The target, a BLUF domain-containing protein from Methylophilus: MKFVLYTSVLNQEHYDVMAVPAIVRTARTENSIHGITGVLLFDGLNFTQYFEGQEEAVDVLWHNIQRDKRHKNIIVVLTGHQEGRLYDDWGMGYIDISDNEIDIESCISAADFSVDIFKQTISRLDVE

The starting binder, a nanobody (VHH) of 116 residues: QVQLQESGGGLVQAGGSLRLSCVASGRTISTDYMVWFRQAPGKERKFVAAIHLTKTLYAESVKGRFTISRDNAKNTVHLQMNSLKPEDTAVYYCHSMNLRTFPNYWGKGTQVTVSS

Predicted starting complex, target first:
Amino acid sequence: MKFVLYTSVLNQEHYDVMAVPAIVRTARTENSIHGITGVLLFDGLNFTQYFEGQEEAVDVLWHNIQRDKRHKNIIVVLTGHQEGRLYDDWGMGYIDISDNEIDIESCISAADFSVDIFKQTISRLDVE
Amino acid sequence: QVQLQESGGGLVQAGGSLRLSCVASGRTISTDYMVWFRQAPGKERKFVAAIHLTKTLYAESVKGRFTISRDNAKNTVHLQMNSLKPEDTAVYYCHSMNLRTFPNYWGKGTQVTVSS
């Protein structure tokens, strides 16, 4: 499986009222169809997304994410290949991290950060 | 029933200030994604400012002049508008969205008119 973990910032100059719900709905619907699983987090300003799947599907999704004008300042935190899936039980989860008092930015900046640590950190959050 | 009620609009001369308020009833908005939009005649509704907990976001055209804030005790969001310009003339709308399940609500708007 290929994976990508990235962060980005909501683009206020292309923002419409339903941008966040539309991003979440598209991620759940289209990613499920293409065998993409993962999680999307939003704190009111920053997006953090981990997604995984077959390399071709991941590459297409990643290309589309980079062209999406609704966010900006896209930074790849981690990418690579791994055996199996971290999120094989459901499609794309969504977490509003503002309610859980977790500083995702500090978590992903840690020197020992890994995909497994990312999963452990968010496993205690309410997934929608 | 959830309702958002804006107030504080009016007529002001260029360079002046106004403070808009949006009072919510029927739900607590302390953890909602709260946004001010504005709509000039014949134009699309445009983003002005947003607040979610302690994070704020502003349109470039208002950055440094407008300040969004929240008073959770009064279930109210404010927009302090300073150094007003004629191009700030619009109906200003308050919008509330829960970021977990995405129910969302609009106010009816308040008119702001900035004369030269």
């Amino acid at each position: 499986m290929k994976f990508v973990l990235y962060t980005s910032v909501l683009n206020q100059e292309h923002y419409d009222v339903m941008a966040v719900p539309a991003i979440v709905r598209t991620a759940r619907t289209e990613n499920s169809i293409h065998g993409i699983t993962g999680v999307l987090l939003f704190d009111g300003l920053n997006f953090t997304q981990y997604f995984e799947g077959q390399e071709e599907a991941v590459d297409v999704l990643w290309h589309n994410i980079q062209r999406d004008k609704r966010h900006k300042n896209i930074i790849v935190v981690l990418t690579g290949h791994q055996e199996g899936r971290l999120y094989d039980d459901w499609g794309m989860g969504y977490i509003d991290i503002s309610d859980n008092e977790i500083d995702i930015e500090s978590c992903i900046s840690a020197a020992d950060f890994s995909v497994d640590i990312f999963k452990q950190t968010i496993s205690r959050l309410d997934v929608e | 029933q959830v309702q958002l009620q804006e107030s504080g609009g009016g007529l002001v001369q260029a360079g002046g200030s106004l403070r808009l308020s949006c009072v919510a009833s029927g739900r607590t908005i302390s953890t909602d994604y709260m946004v001010w939009f504005r709509q000039a005649p014949g134009k699309e509704r445009k983003f002005v400012a947003a607040i979610h907990l302690t994070k704020t976001l502003y349109a470039e055209s208002v950055k440094g002049r407008f300040t969004i804030s929240r008073d959770n005790a009064k279930n109210t969001v404010h927009l302090q508008m300073n150094s007003l310009k004629p191009e700030d003339t619009a109906v200003y709308y308050c919008h509330s969205m829960n970021l977990r399940t995405f129910p969302n609500y609009w106010g009816k708007g308040t008119q702001v008119t900035v004369s030269s």

Residues are numbered sequentially along each chain, not by an antibody scheme. The site on the target includes a helical surface (V20, P21, V24), neighboring strand residues (F42, Y94, D96), and loops carrying Q12 to V17, D43 to L45, S98, D99, D126 and E128. It thus mixes nonpolar surface with acidic side chains. The binder's CDR3 covers the helix and strands, while its CDR1, CDR2 and framework meet the loops.

The structures and all effects on binding come from a prediction model, so they are plausible estimates rather than measurements. Each mutant is built on and compared with the reference, the best design so far, which is initially the starting binder.

The first mutant, H52R with N104Q, is expected to be a much weaker binder. In the reference, the binder's H52 in CDR2 lies against target G44 and hydrogen bonds to target S98, while N104 in CDR3 only grazes target M18. The mutant cannot be placed reliably, so its new contacts are unknown and neither replacement can be singled out.

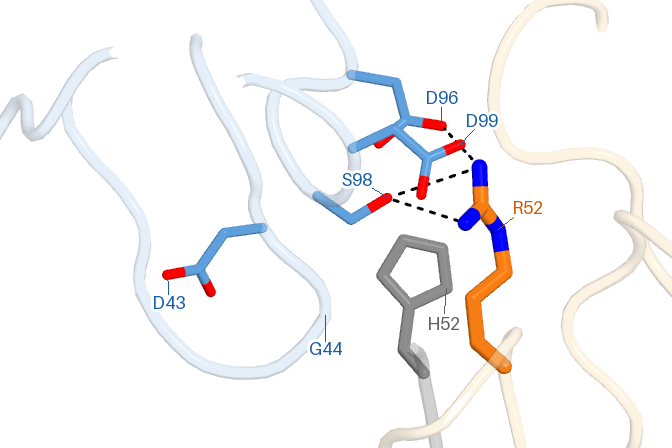
H52R near target D43, G44, D96 and S98, with the old side chain gray, the new one orange and target residues blue. Throughout, dashed lines are the polar contacts of just the one model drawn; the text counts only contacts that most of the models share.

Combining H52N, L57V and F102Y is computed to be very unfavorable, and yields no trustworthy pose. The binder's L57 normally rests on target Q12 and L45, and its F102 on target V20, P21, V24 and Y94. Asparagine and valine shorten the reach of CDR2, while tyrosine brings a hydroxyl to a largely nonpolar patch. Any of these could be costly.

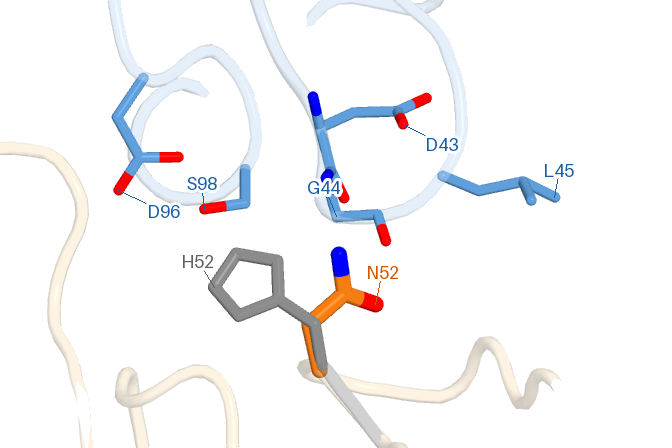
H52N overlaid on the reference pose, near target G44, D96 and S98.

With L57G, Y58S and R100Y, we again expect a far weaker binder. Glycine removes the side chain that meets target Q12 and L45, whereas the binder's Y58 has little contact to lose. R100 in CDR3 forms salt bridges with target D126 and E128, which a neutral tyrosine cannot do. These are plausible losses, but the mutant's position is too uncertain to confirm them.

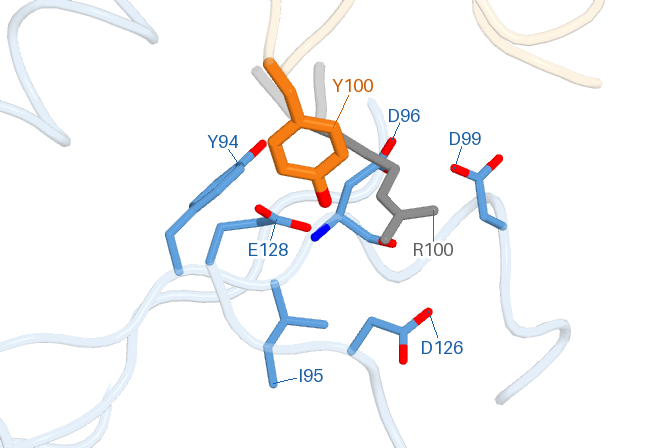
R100Y overlaid on the reference pose, near target D96, D126 and E128.

T31L, Y33R and R100Y together are also computed to be strongly unfavorable, with no dependable pose. In CDR1, T31 makes no lasting contact, but Y33 lies against target Y15 and hydrogen bonds to the backbone of target G44. The mutant exchanges this ring for a flexible, charged side chain and again gives up the charge at binder position 100.

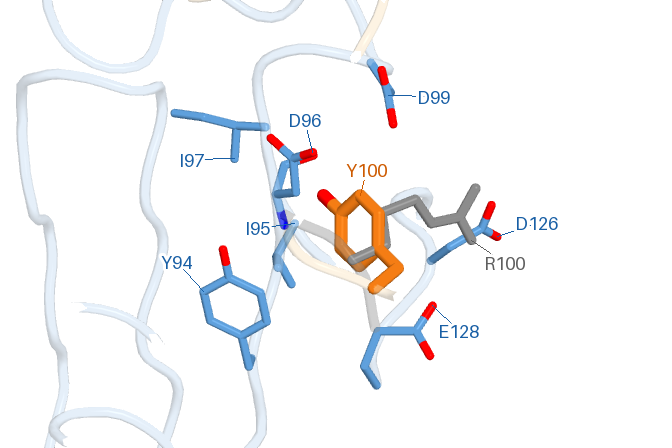
R100Y overlaid on the reference pose, among target Y94, D96, D99, D126 and E128.

The mutant carrying L53T and L57M is expected to be a weaker binder. In the reference, L53 in CDR2 touches target S98, and L57 touches target Q12 and L45. Methionine keeps position 57 nonpolar, whereas threonine makes position 53 shorter and more polar, perhaps too short to reach. The model cannot settle on a pose, so this remains an inference.

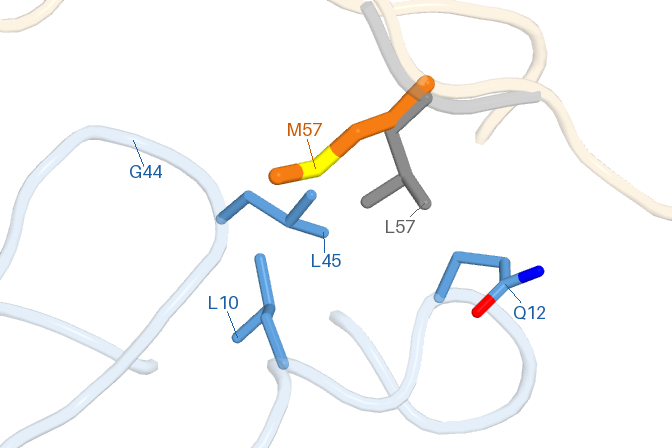
L57M overlaid on the reference pose, near target L10, Q12 and L45.

Pairing Y33S with H95V is computed to be highly unfavorable. The binder's Y33 meets target Y15 and G44, and its H95 in CDR3 meets target V17. Shrinking both rings may leave this target loop poorly covered, although no reliable structure emerges to show it. None of the replacements so far is retained.

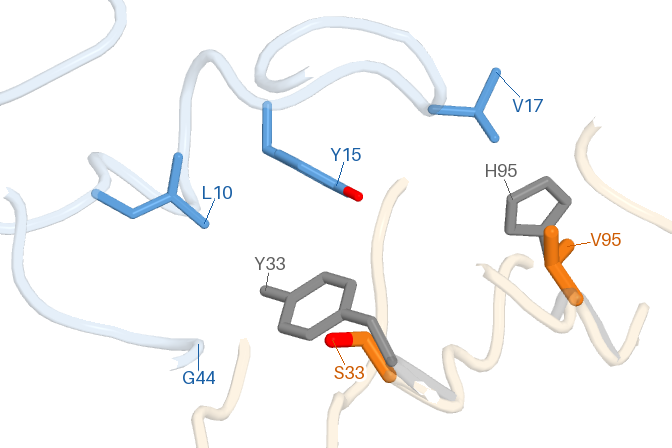
Y33S and H95V overlaid on the reference pose, near target Y15, V17 and G44.

Y33L, T54N and L57M give what is expected to be a stronger binder. M57 keeps leucine's contacts with target Q12 and L45 and also reaches target L10, as suits a longer, more flexible nonpolar chain. L33 only brushes target Y15 and loses the hydrogen bond to target G44, and position 54 has no stable contact before or after. The binder's R100 also loses its salt bridge to target D126.

The reach of M57 is the visible gain, but it is not tested alone. Since L57M also accompanied L53T, threonine now looks the likelier liability in that pair. All three replacements enter the reference.

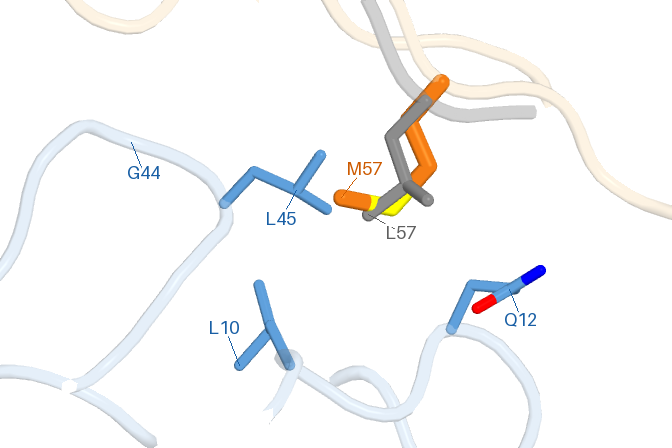
L57M beside target L10, Q12, G44 and L45.

On this new reference, L53V, R100K and F102H are computed to be very unfavorable, and leave the pose unresolved. Valine shortens the side chain facing target S98. Lysine keeps the charge but lacks the broad guanidinium group with which R100 now pairs with target D99 and E128. Histidine is smaller and more polar than F102, and probably a poorer match for target V20, P21 and V24.

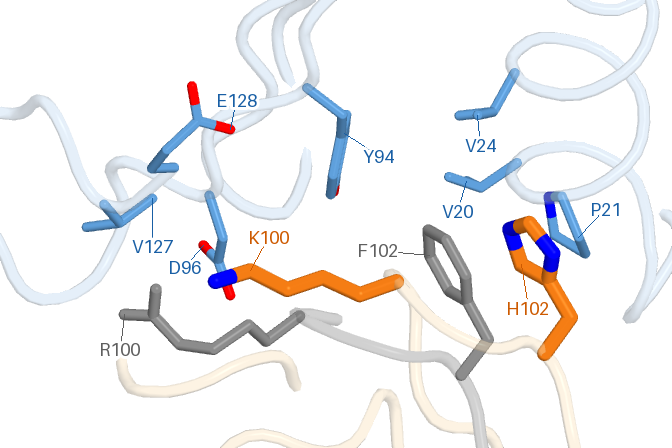
F102H and R100K near target V20, P21, V24, Y94 and E128.

For L33H with L53F, the computed effect is favorable. Where L33 barely reached target Y15, H33 hydrogen bonds to it. The larger F53 keeps the contact with target S98 and extends to target D99, although the binder's F102 slips off target V20. Either the new hydrogen bond or the broader ring could account for the gain, and both replacements are carried forward.

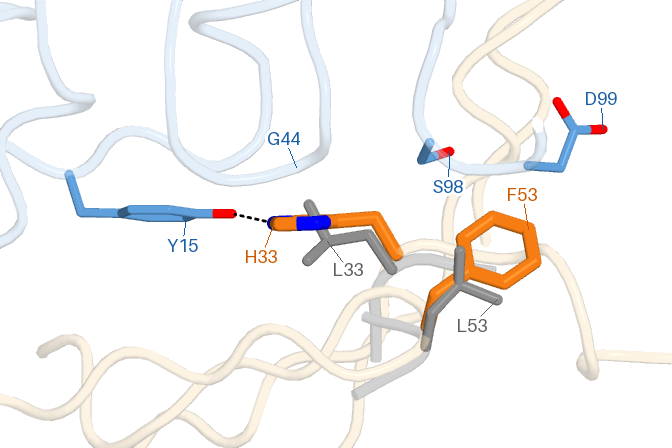
L53F and L33H with target Y15, G44, S98 and D99.

A mutant with L99D, R100P and F102L, all in CDR3, is expected to be a much weaker binder. The binder's L99 rests on target F42, and its backbone hydrogen bonds to target Y94. Aspartate puts a negative charge near that nonpolar contact and the acidic target D96. Proline removes the charge of R100, here lying against target D96, and restricts the backbone. Leucine offers less surface than F102 to target P21, V24 and Y94. Without a credible pose, these costs cannot be separated.

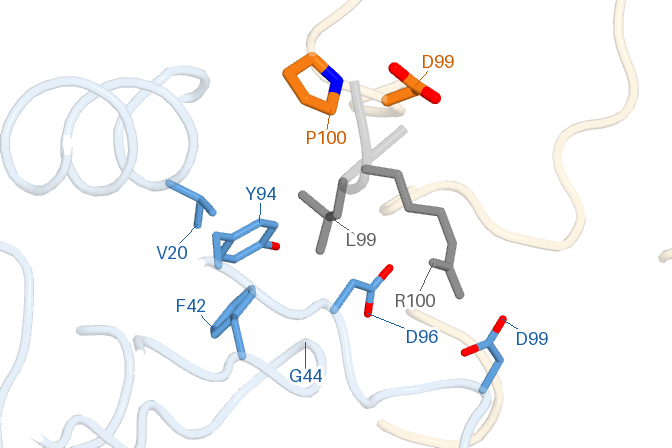
R100P and L99D overlaid on the reference pose, near target F42, Y94, D96 and D99.

I29D with M57L is computed to be unfavorable. Binder position 29 has no steady contact in either form. M57 touches target L10, Q12, Y15 and L45, but L57 retains only L10 and Q12, while framework E60 gains a hydrogen bond to target Q12. The reduced packing argues for methionine, though a charge at position 29 might also disturb CDR1 itself.

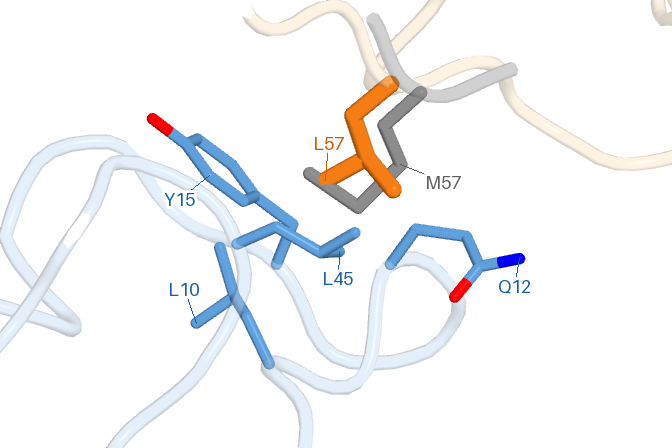
M57L beside target L10, Q12, Y15 and L45.

We expect a far weaker binder from F53V, K55L and F102G, for which no convincing pose is found. Valine cannot span target S98 and D99 as F53 does. Leucine cannot keep the salt bridge between K55 in CDR2 and target D43, and glycine removes the ring covering target P21, V24 and Y94. Charge pairing and packing are sacrificed together.

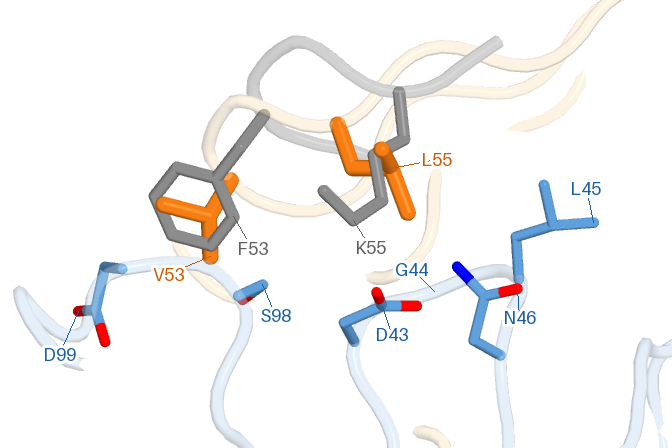
K55L and F53V near target D43, L45, S98 and D99.

The combination of L99I and R100Y is computed to be strongly unfavorable, again with an uncertain pose. Isoleucine is as nonpolar as leucine but branches nearer the backbone, which might disturb the contact with target F42 or the backbone hydrogen bond to target Y94. Tyrosine also removes the positive charge beside target D96.

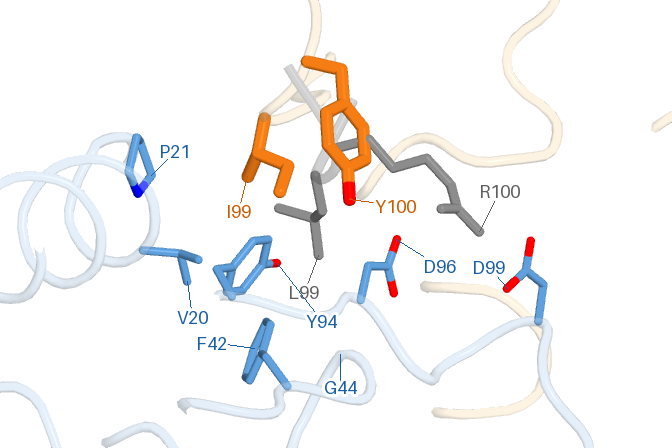
R100Y and L99I overlaid on the reference pose, near target F42, Y94, D96 and D99.

H33L with H52R is expected to be a much stronger binder. H52 touched target G44 and hydrogen bonded to target S98. R52 instead lies along target D43 and G44, hydrogen bonds to the backbone of target D43 and I97, and forms a salt bridge with target D96. A long, positive side chain rich in hydrogen bond donors suits this cluster of acceptors. L33 trades histidine's hydrogen bond to target Y15 for packing against target G44.

Elsewhere, the binder's Y58 gains a backbone hydrogen bond to target Q12, and F102 regains target V20. K55 loses its salt bridge to target D43, V35 leaves target Y15, and M57 leaves target L10. Both replacements join the reference. Recall that H52R was unfavorable alongside N104Q in the starting binder: either that partner was harmful, or arginine needs the changed surroundings, perhaps the smaller residue at position 33.

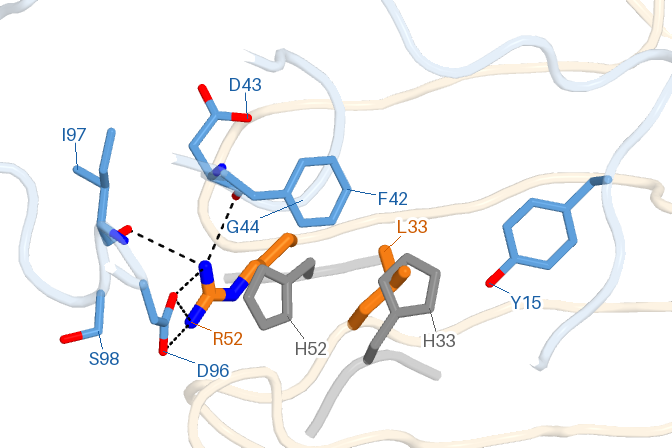
H52R and H33L among target Y15, D43, G44, D96, I97 and S98.

Introducing K55Y and R100Y is computed to be very unfavorable, and the binder can no longer be placed with confidence. In the reference, K55 lies against target D43 and L45, and R100 forms salt bridges with target D126 and E128. Removing both positive charges probably weakens the match to this acidic surface.

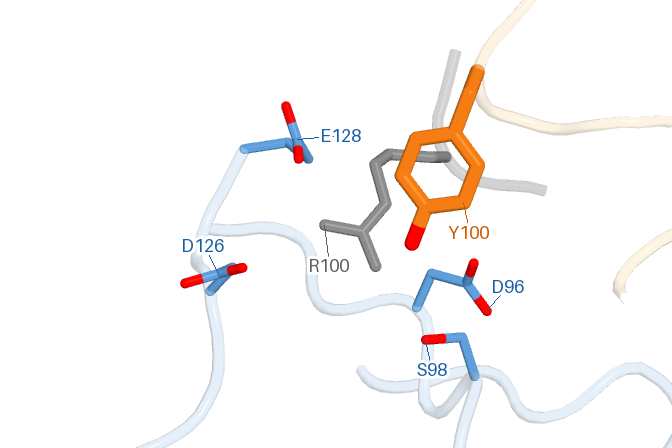
R100Y overlaid on the reference pose, near target D96, D126 and E128.

The mutant with R52F and L99I is expected to be a far weaker binder, and it adopts a different pose. Phenylalanine cannot supply arginine's hydrogen bonds or salt bridge, and F52 now sits on target V20, P21 and Y94. I99 leaves target F42 and D96, loses the backbone hydrogen bond, and settles on target P21, V24 and Y94. Nonpolar contacts in a new arrangement apparently do not make up for the polar network.

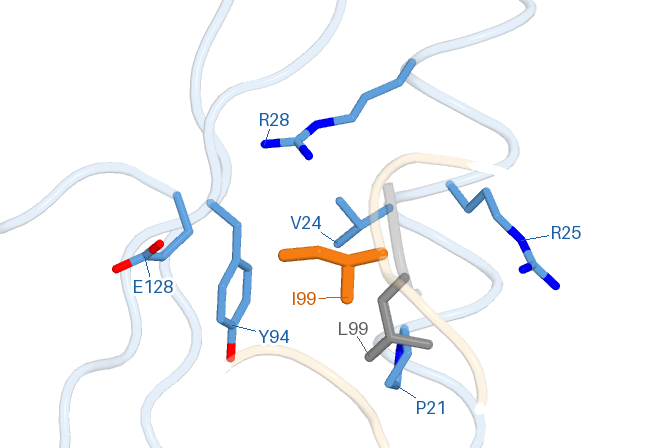
L99I near target P21, V24 and Y94, with the old binder overlaid on the new pose.

Restoring starting residues through R52H, F53L and M57L is computed to be highly unfavorable. L53 still touches target S98, and L57 still touches target Q12 and L45. H52, however, only packs against target G44 and S98, without arginine's polar bonds. The binder's L33, K55 and Y58 also lose their links to target G44, L45 and Q12, respectively. New contacts from its V35, R100 and N104 to target Y15, D96 and M18 do not compensate. The loss of R52 is the most visible change, though it is not isolated.

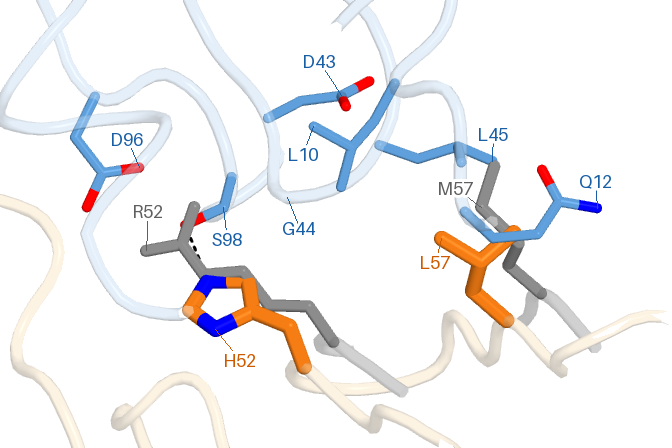
R52H and M57L with target Q12, D43, G44, L45, D96 and S98.

The best design overall is therefore the reference established by H33L and H52R. It differs from the start by Y33L, H52R, L53F, T54N and L57M, has a confidently predicted interface, and is expected to be a much stronger binder.

Its sequence: QVQLQESGGGLVQAGGSLRLSCVASGRTISTDLMVWFRQAPGKERKFVAAIRFNKTMYAESVKGRFTISRDNAKNTVHLQMNSLKPEDTAVYYCHSMNLRTFPNYWGKGTQVTVSS

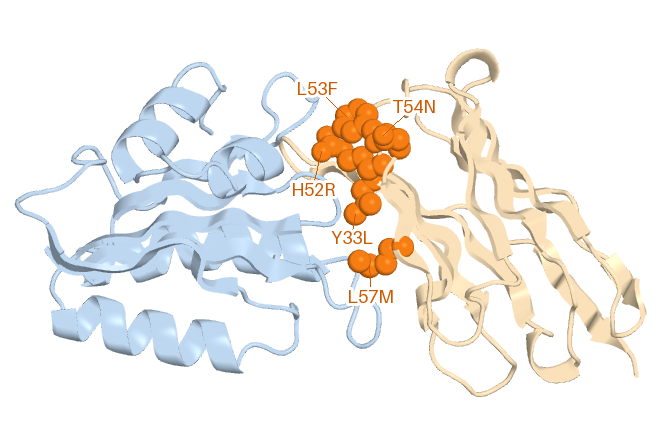
The whole final complex, with the target pale blue, the binder pale orange and the side chains that differ from the start as orange spheres.

For this target, the predictions favor positive side chains facing the acidic loops, next to nonpolar ones covering the helix and strands. Binder R52 links target D96 to the backbone of target D43 and I97, R100 pairs with target D126 and E128, and K55 lies beside target D43. The favored packing comes from F102 on target V20, P21, V24 and Y94, L99 on target F42, M57 on target Q12 and L45, and F53 on target S98. Leucine at position 33 fits against target G44 when R52 is present, while N54 has no evident role. The unchanged framework residues F37, F47 and W106 cover the target loop from Q12 to V17.

The predictions disfavor mutants that neutralize K55 or R52, put valine or threonine at position 53, or replace L99, R100 or F102, even conservatively. Because every replacement comes in combination, these preferences are patterns across mutants rather than individual effects.